Biochemist: What is the target, and where does the binder sit on it?

Structural biologist: It is a Pseudomonadaceae protein with a response regulator receiver domain. The binder, a nanobody, covers a strand and the helices on either side. Every structure and every effect on binding here is a computational prediction, not an experimental measurement.

Biochemist: The target sequence is: MKKVLLIDDDDDILIEVQEVISGLGFACYCAASVDAAIGEVKMHPDLDLIISDLRLPDQSGLRLLQLLAAENTSARSIPVIITSGHADRDDVVNLFRNGAVDFLPKPIHYEHLVALLGKMFPTHQMT

The starting nanobody, numbered sequentially and our first reference, is: EVQLVESGGGLVQAGGSLRLSCVASGITVSTSNLAWYRQPPGNERDWVATIYGDKTAYADSVKGRFTVSRDNAKNTLYLQMNSLEPEDTATYYCWDSSRIIWGQGTLVTVSS

In silico complex, binder last:
């Protein structure tokens, strides 16, 4: 079973997106801040994907990318997708330079999330 | 129905200690990915600690002062808080990170 960490400080977004991810046959863990997310990475060294909001109350999703890159563990290799309600071209370029593998604009639509997970995990049977 | 119920908050002087409890029903604490968060008055939620299996992680601001633990027989999560400071004043919540379920919270007030 593939494991996804979802990071957002908005409970409604966490509930909605987590329900879609779990309904597609993924294990989904959540965190409401960058510091909490680093804690979850330590709890689940076998995470297959991180989906993180760009703007979080303690730090940015950019800082999350930097912290993961500094890990001396397999955590530096976990693919990270950044979500944001506002697309700034310079921000997007900077995210990819810091190791993001994709960018997903808000609002996150069901069909976009299904397509993304299917692209990332082509052998996973989504139900 | 999954429920998380926090207790043990109160007024304490700086340097003091408290132990918070979170009694769970509808989930099994020993196999759940559980966390403590806190919300200072007028501020956003801050992560405090996470426990899953035999692993724990702590926010830098509480490391060495706070300890998360559980009693599997009572299906209860604990947060032992030592060397409390006024900045630890907050409503403390336990949280199931897989189901996005919050307890009602318990207020901790640390006076100087």
């Amino acid at each position: 079973m593939k494991k996804v960490l979802l990071i957002d400080d908005d409970d409604d977004i966490l509930i909605e997106v987590q329900e879609v991810i779990s309904g597609l046959g993924f294990a989904c863990y959540c965190a409401a801040s960058v510091d909490a997310a680093i804690g979850e990475v330590k709890m689940h060294p076998d995470l297959d994907l991180i989906i993180s909001d760009l703007r979080l109350p303690d730090q940015s999703g950019l800082r999350l990318l930097q912290l993961l890159a500094a890990e001396n563990t397999s955590a530096r290799s976990i693919p990270v997708i950044i979500t944001s309600g506002h697309a700034d071209r310079d921000d997007v370029v900077n995210l990819f330079r810091n190791g993001a593998v994709d960018f997903l604009p808000k609002p996150i639509h069901y069909e976009h999330l299904v397509a993304l997970l299917g692209k990332m995990f082509p052998t996973h049977q989504m139900t | 129905e999954v429920q998380l119920v926090e207790s043990g908050g109160g007024l304490v002087q700086a340097g003091g200690s408290l132990r918070l409890s979170c009694v769970a029903s509808g989930i099994t604490v020993s196999t759940s990915n559980l966390a403590w968060y806190r919300q200072p008055p007028g501020n956003e939620r801050d992560w405090v600690a996470t426990i899953y299996g035999d692993k724990t992680a702590y926010a830098d601001s509480v490391k060495g002062r706070f300890t998360v633990s559980r009693d599997n027989a009572k299906n209860t999560l604990y947060l032992q808080m030592n060397s409390l400071e006024p900045e630890d004043t907050a409503t403390y919540y336990c949280w199931d990170s897989s189901r996005i379920i919050w307890g009602q919270g318990t207020l901790v007030t640390v006076s100087s």

What does the swap I100->L in CDR3 do?

Structural biologist: It is expected to reduce affinity sharply. I100 rests against target L14, I15 and C30, whereas the leucine variant has no reliable placement. Both side chains are hydrophobic and equal in size, so the branching position may matter.

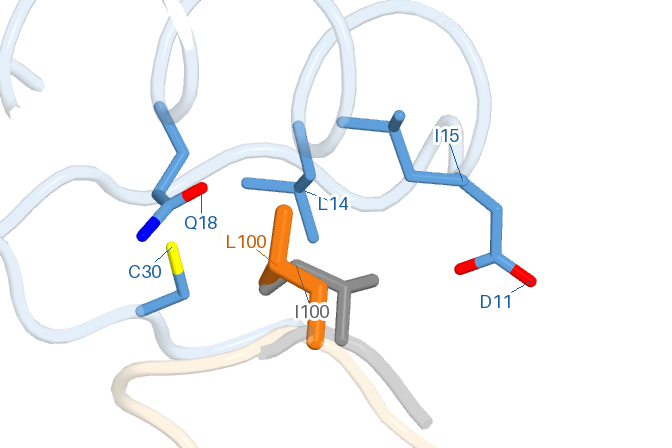
I100->L near target L14, I15 and C30, with the old side chain gray, the new one orange and target residues blue. In every panel, a dashed line is a polar contact in that particular model; the discussion ignores those that don't recur across predictions.

Biochemist: And I51->D in CDR2 with S97->A in CDR3?

Structural biologist: That variant ranks far lower, with no clear binding mode. In the reference, I51 only grazes target M43, and S97 forms a backbone-to-backbone hydrogen bond with target C30. Alanine could keep that bond, so these contacts don't explain the loss.

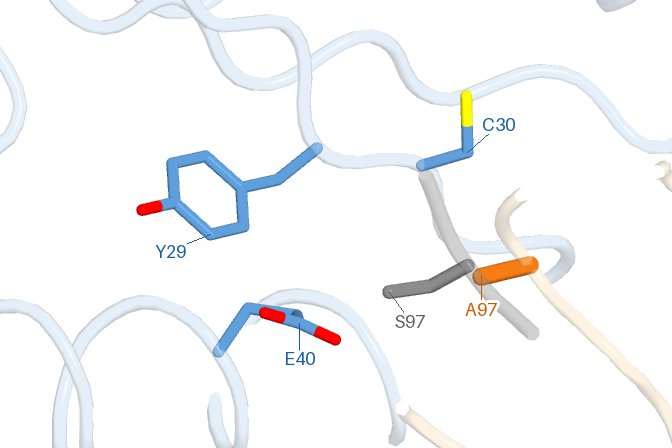
S97->A with target Y29, C30 and E40.

Biochemist: What about A57->Y in CDR2?

Structural biologist: The calculation strongly disfavors it. A57 just brushes target G39 and M43. The variant's position is uncertain, perhaps because an aromatic ring needs more room than that helix allows.

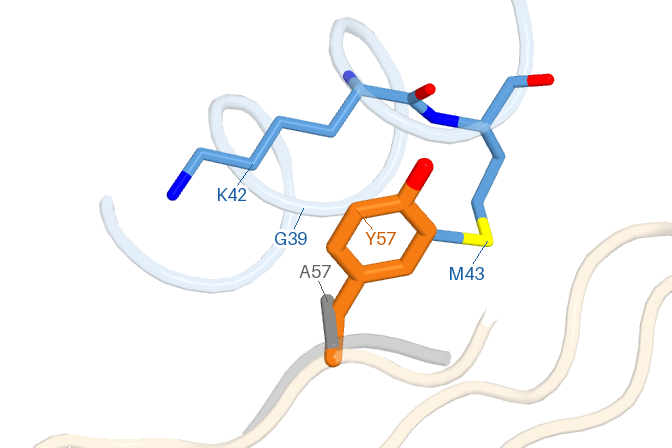
A57->Y overlaid on the reference pose, near target G39 and M43.

Biochemist: How does S98->D in CDR3 fare?

Structural biologist: It is computed to be very unfavorable. The S98 backbone hydrogen-bonds to target Q18, while aspartate yields no dependable complex. Adding negative charge against this acidic target may be costly.

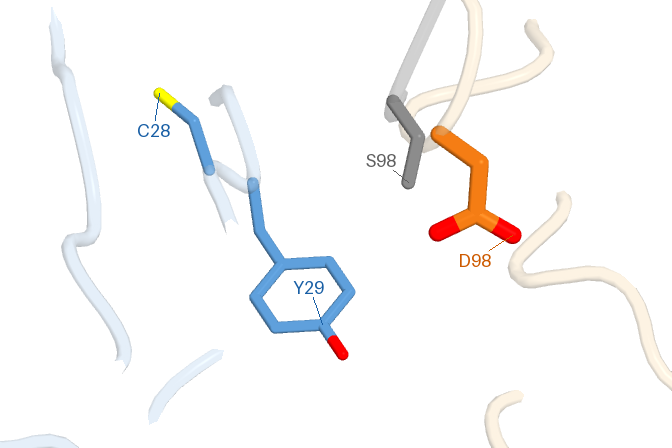
S98->D overlaid on the reference pose, beside target C28 and Y29.

Biochemist: Suppose we combine K55->W in CDR2 with S97->M.

Structural biologist: The pair ranks much lower. Both swaps add bulk, one where K55 lies against target M43, the other where S97 meets the strand. The model cannot place this variant, and either swap could be responsible.

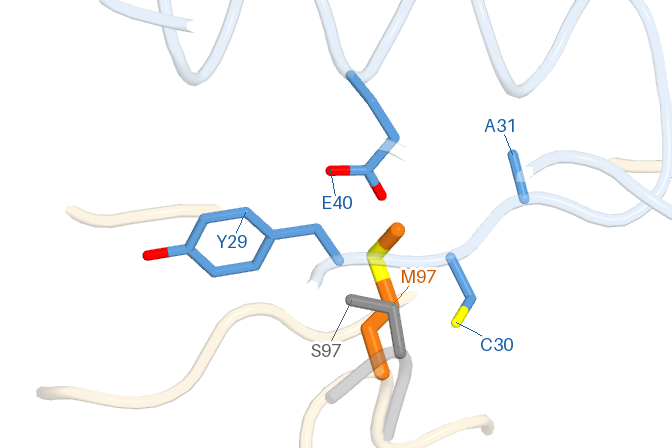
S97->M overlaid on the reference pose, near target C30 and E40.

Biochemist: And K55->Y alone?

Structural biologist: A large reduction in affinity is expected. Lysine's flexible chain packs against target M43, but tyrosine gives no trustworthy arrangement. The rigid ring, the lost charge or both could matter.

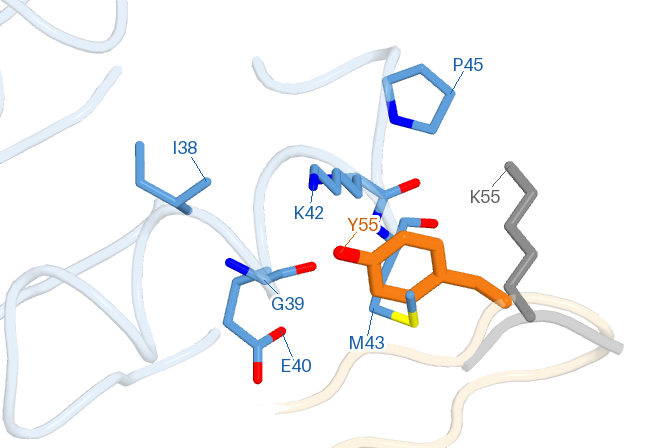
K55->Y overlaid on the reference pose, near target K42 and M43.

Biochemist: What happens with N33->L in CDR1?

Structural biologist: The calculation heavily disfavors it. N33 touches target Y29 and hydrogen-bonds to E40 and H44. Leucine's side chain cannot make such bonds, which plausibly explains why no convincing complex emerges.

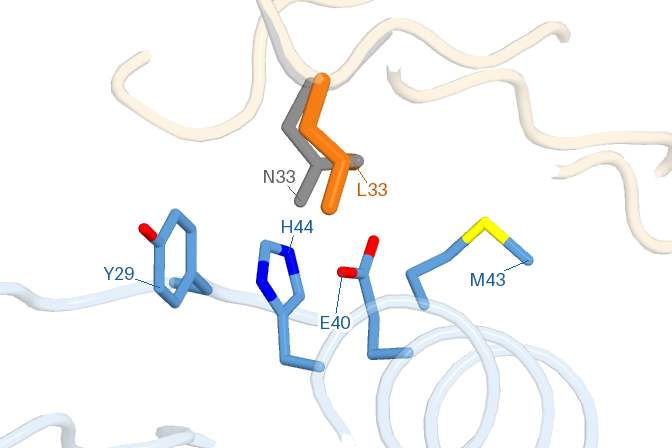
N33->L overlaid on the reference pose, among target Y29, E40 and H44.

Biochemist: And S97->I together with I100->L?

Structural biologist: This ranks far below the reference, with the docking unresolved. Both original residues contact target C30. Since I100->L is already disfavored alone, we learn little about isoleucine at 97.

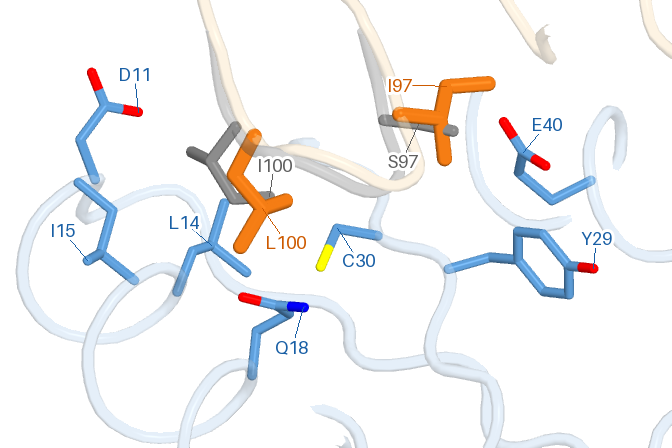
S97->I and I100->L overlaid on the reference pose, near target L14, I15 and C30.

Biochemist: What about G53->E in CDR2 with S98->I?

Structural biologist: Together they are expected to enhance affinity, and this variant becomes the reference. I98 keeps the backbone bond to target Q18 and adds packing on Y29, whose ring suits a hydrophobic neighbor. Binder I100 now reaches Q18 too, although binder K63 comes near the like-charged target K42. Position 53 makes no lasting contact before or after. The Y29 packing is a plausible cause, but neither swap is tested separately.

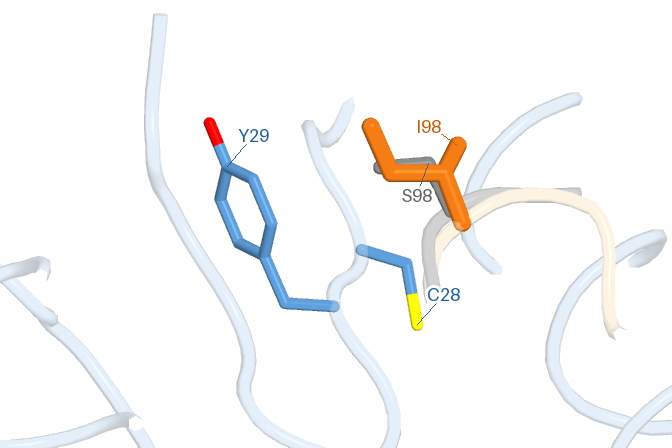
S98->I beside target C28 and Y29.

Biochemist: On that background, how do K55->Y and A57->M do?

Structural biologist: They are computed to be highly unfavorable. K55 and, lightly, A57 both touch target M43, and the variant has no settled position. Tyrosine was already disfavored at 55, so methionine's share is unknown.

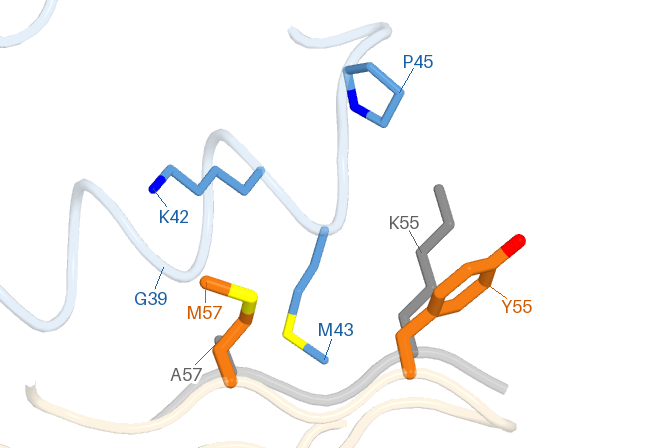
K55->Y and A57->M near target G39, K42 and M43.

Biochemist: And S97->K?

Structural biologist: It ranks much lower. Lysine might seem a partner for nearby target E40, but no credible complex forms in the model. The backbone bond to C30 holds position 97 close to the strand, probably leaving little room for a long chain.

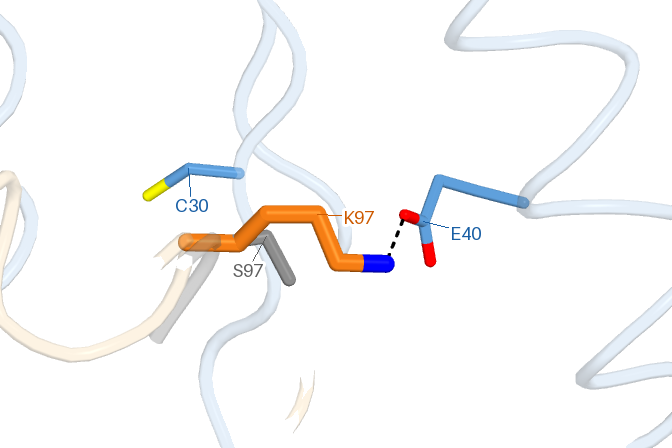
S97->K with target C30 and E40.

Biochemist: What does S97->F do?

Structural biologist: The calculation strongly disfavors it, and the pairing with target C30 gives way to an uncertain placement. Phenylalanine is uncharged, so crowding is a simpler shared explanation than charge.

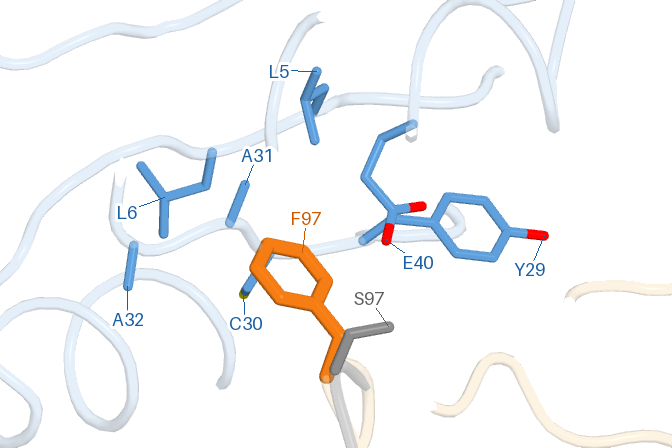
S97->F overlaid on the reference pose, near target Y29, C30 and A31.

Biochemist: How about K55->M with A57->T?

Structural biologist: Affinity is expected to fall steeply. The nanobody docks differently: the two positions leave target M43, with M55 now on target V93 and T57 on F96. These hydrophobic contacts apparently fail to replace the original interface.

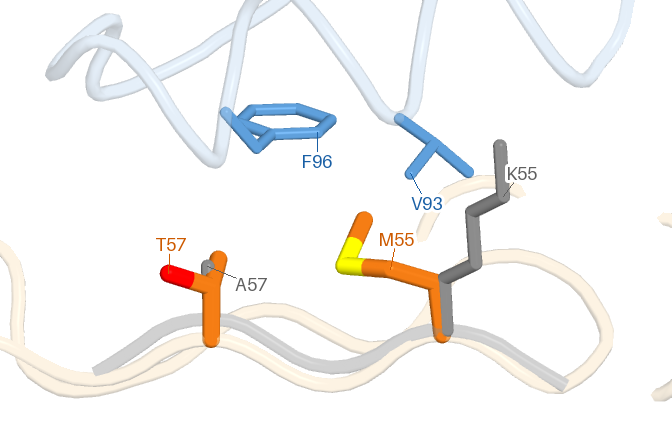
K55->M and A57->T near target V93 and F96, with the reference laid onto the variant's pose.

Biochemist: And T50->H with Y52->L, both in CDR2?

Structural biologist: That variant ranks far lower and cannot be placed reliably. T50 packs against target M43, and Y52 against M43 and H44. Histidine may crowd the helix, or leucine may cover less than the tyrosine ring; the pair cannot tell us which.

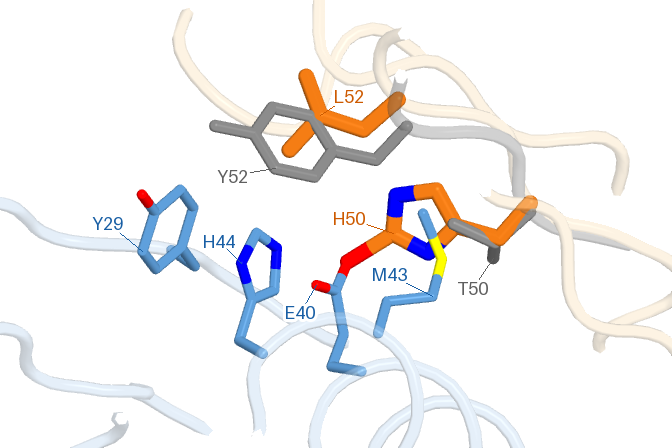
T50->H and Y52->L near target M43 and H44.

Biochemist: What of K55->L plus T56->D?

Structural biologist: They are computed to be very unfavorable, leaving the binding mode undefined. K55 lies on target M43, which T56 merely skims. Both swaps make the loop more negative, possibly a poor match for this target.

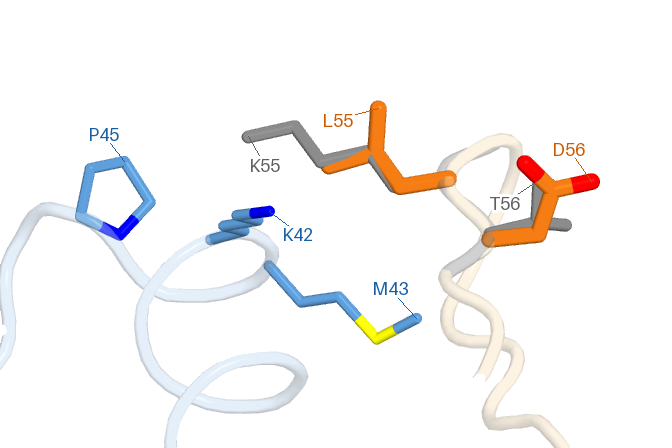
K55->L and T56->D near target K42 and M43.

Biochemist: And W95->Y with I100->M in CDR3?

Structural biologist: The combination is strongly disfavored by the calculation. W95 covers target L14, C30 and A31, while I100 fits among D11, L14, I15, Q18 and C30. A smaller ring and an unbranched chain may fill this largely hydrophobic patch poorly, though the model offers no firm structure to check.

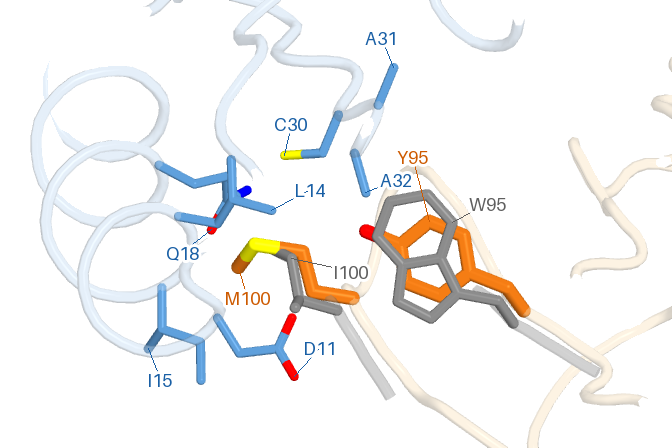
W95->Y and I100->M near target L14, I15, C30 and A31.

Biochemist: What does N33->H do?

Structural biologist: It ranks higher and becomes the reference. Like asparagine in the previous reference, histidine packs on target Y29 and hydrogen-bonds to E40, a bond leucine cannot offer. Around it, binder Y52 trades target M43 for Y29, K55 gains a hydrogen bond to the M43 backbone, and A57 settles onto M43. Binder Y37 loses contact with target A36, and I100 with Q18. The gain may come from the ring subtly reseating CDR2.

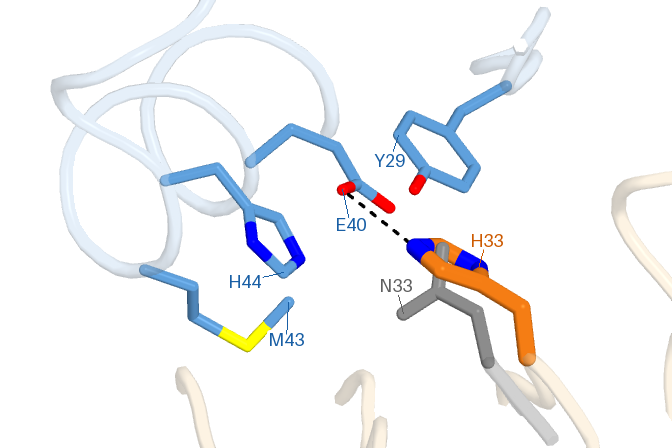
N33->H among target Y29, E40, M43 and H44.

Biochemist: And S97->W?

Structural biologist: It is expected to reduce affinity greatly. Serine's backbone bonds to target C30, whereas the tryptophan variant finds no convincing fit, again consistent with tight space.

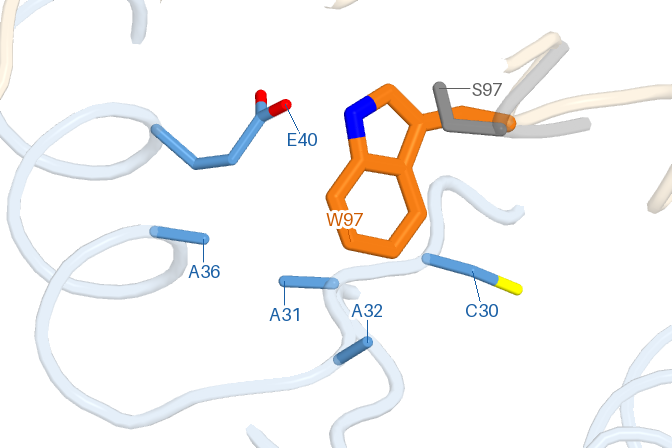
S97->W overlaid on the reference pose, near target C30, A31 and E40.

Biochemist: Which design is best overall?

Structural biologist: The one carrying N33->H, G53->E and S98->I. It ranks far above the start, and its interface is predicted with confidence.

Its sequence is: EVQLVESGGGLVQAGGSLRLSCVASGITVSTSHLAWYRQPPGNERDWVATIYEDKTAYADSVKGRFTVSRDNAKNTLYLQMNSLEPEDTATYYCWDSIRIIWGQGTLVTVSS

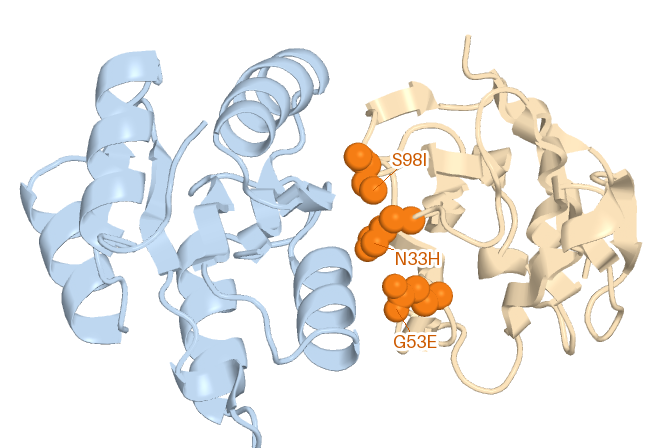
The final complex, target pale blue and binder pale orange, with side chains changed from the start as orange spheres.

Biochemist: So what does this target want from a binder?

Structural biologist: The predictions favor a close fit along its strand: serine at binder position 97, paired with the target's C30 backbone, and hydrophobic W95 and I100 covering target L14 and C30. Position 33 does best with a polar ring that touches target Y29 and bonds to E40. Isoleucine at 98 also covers Y29, though its benefit is seen only alongside binder E53.

In CDR2, they favor keeping T50, K55 and a small A57 around target M43, with Y52 against Y29 and H44. The framework, never varied, contributes Y37 on target A32, W47 on the D35 to G39 stretch, and W102 bonded to D11.

They disfavor bulk at 97, tyrosine at 55 or 57, aspartate at 98, and leucine at 33 or even at 100.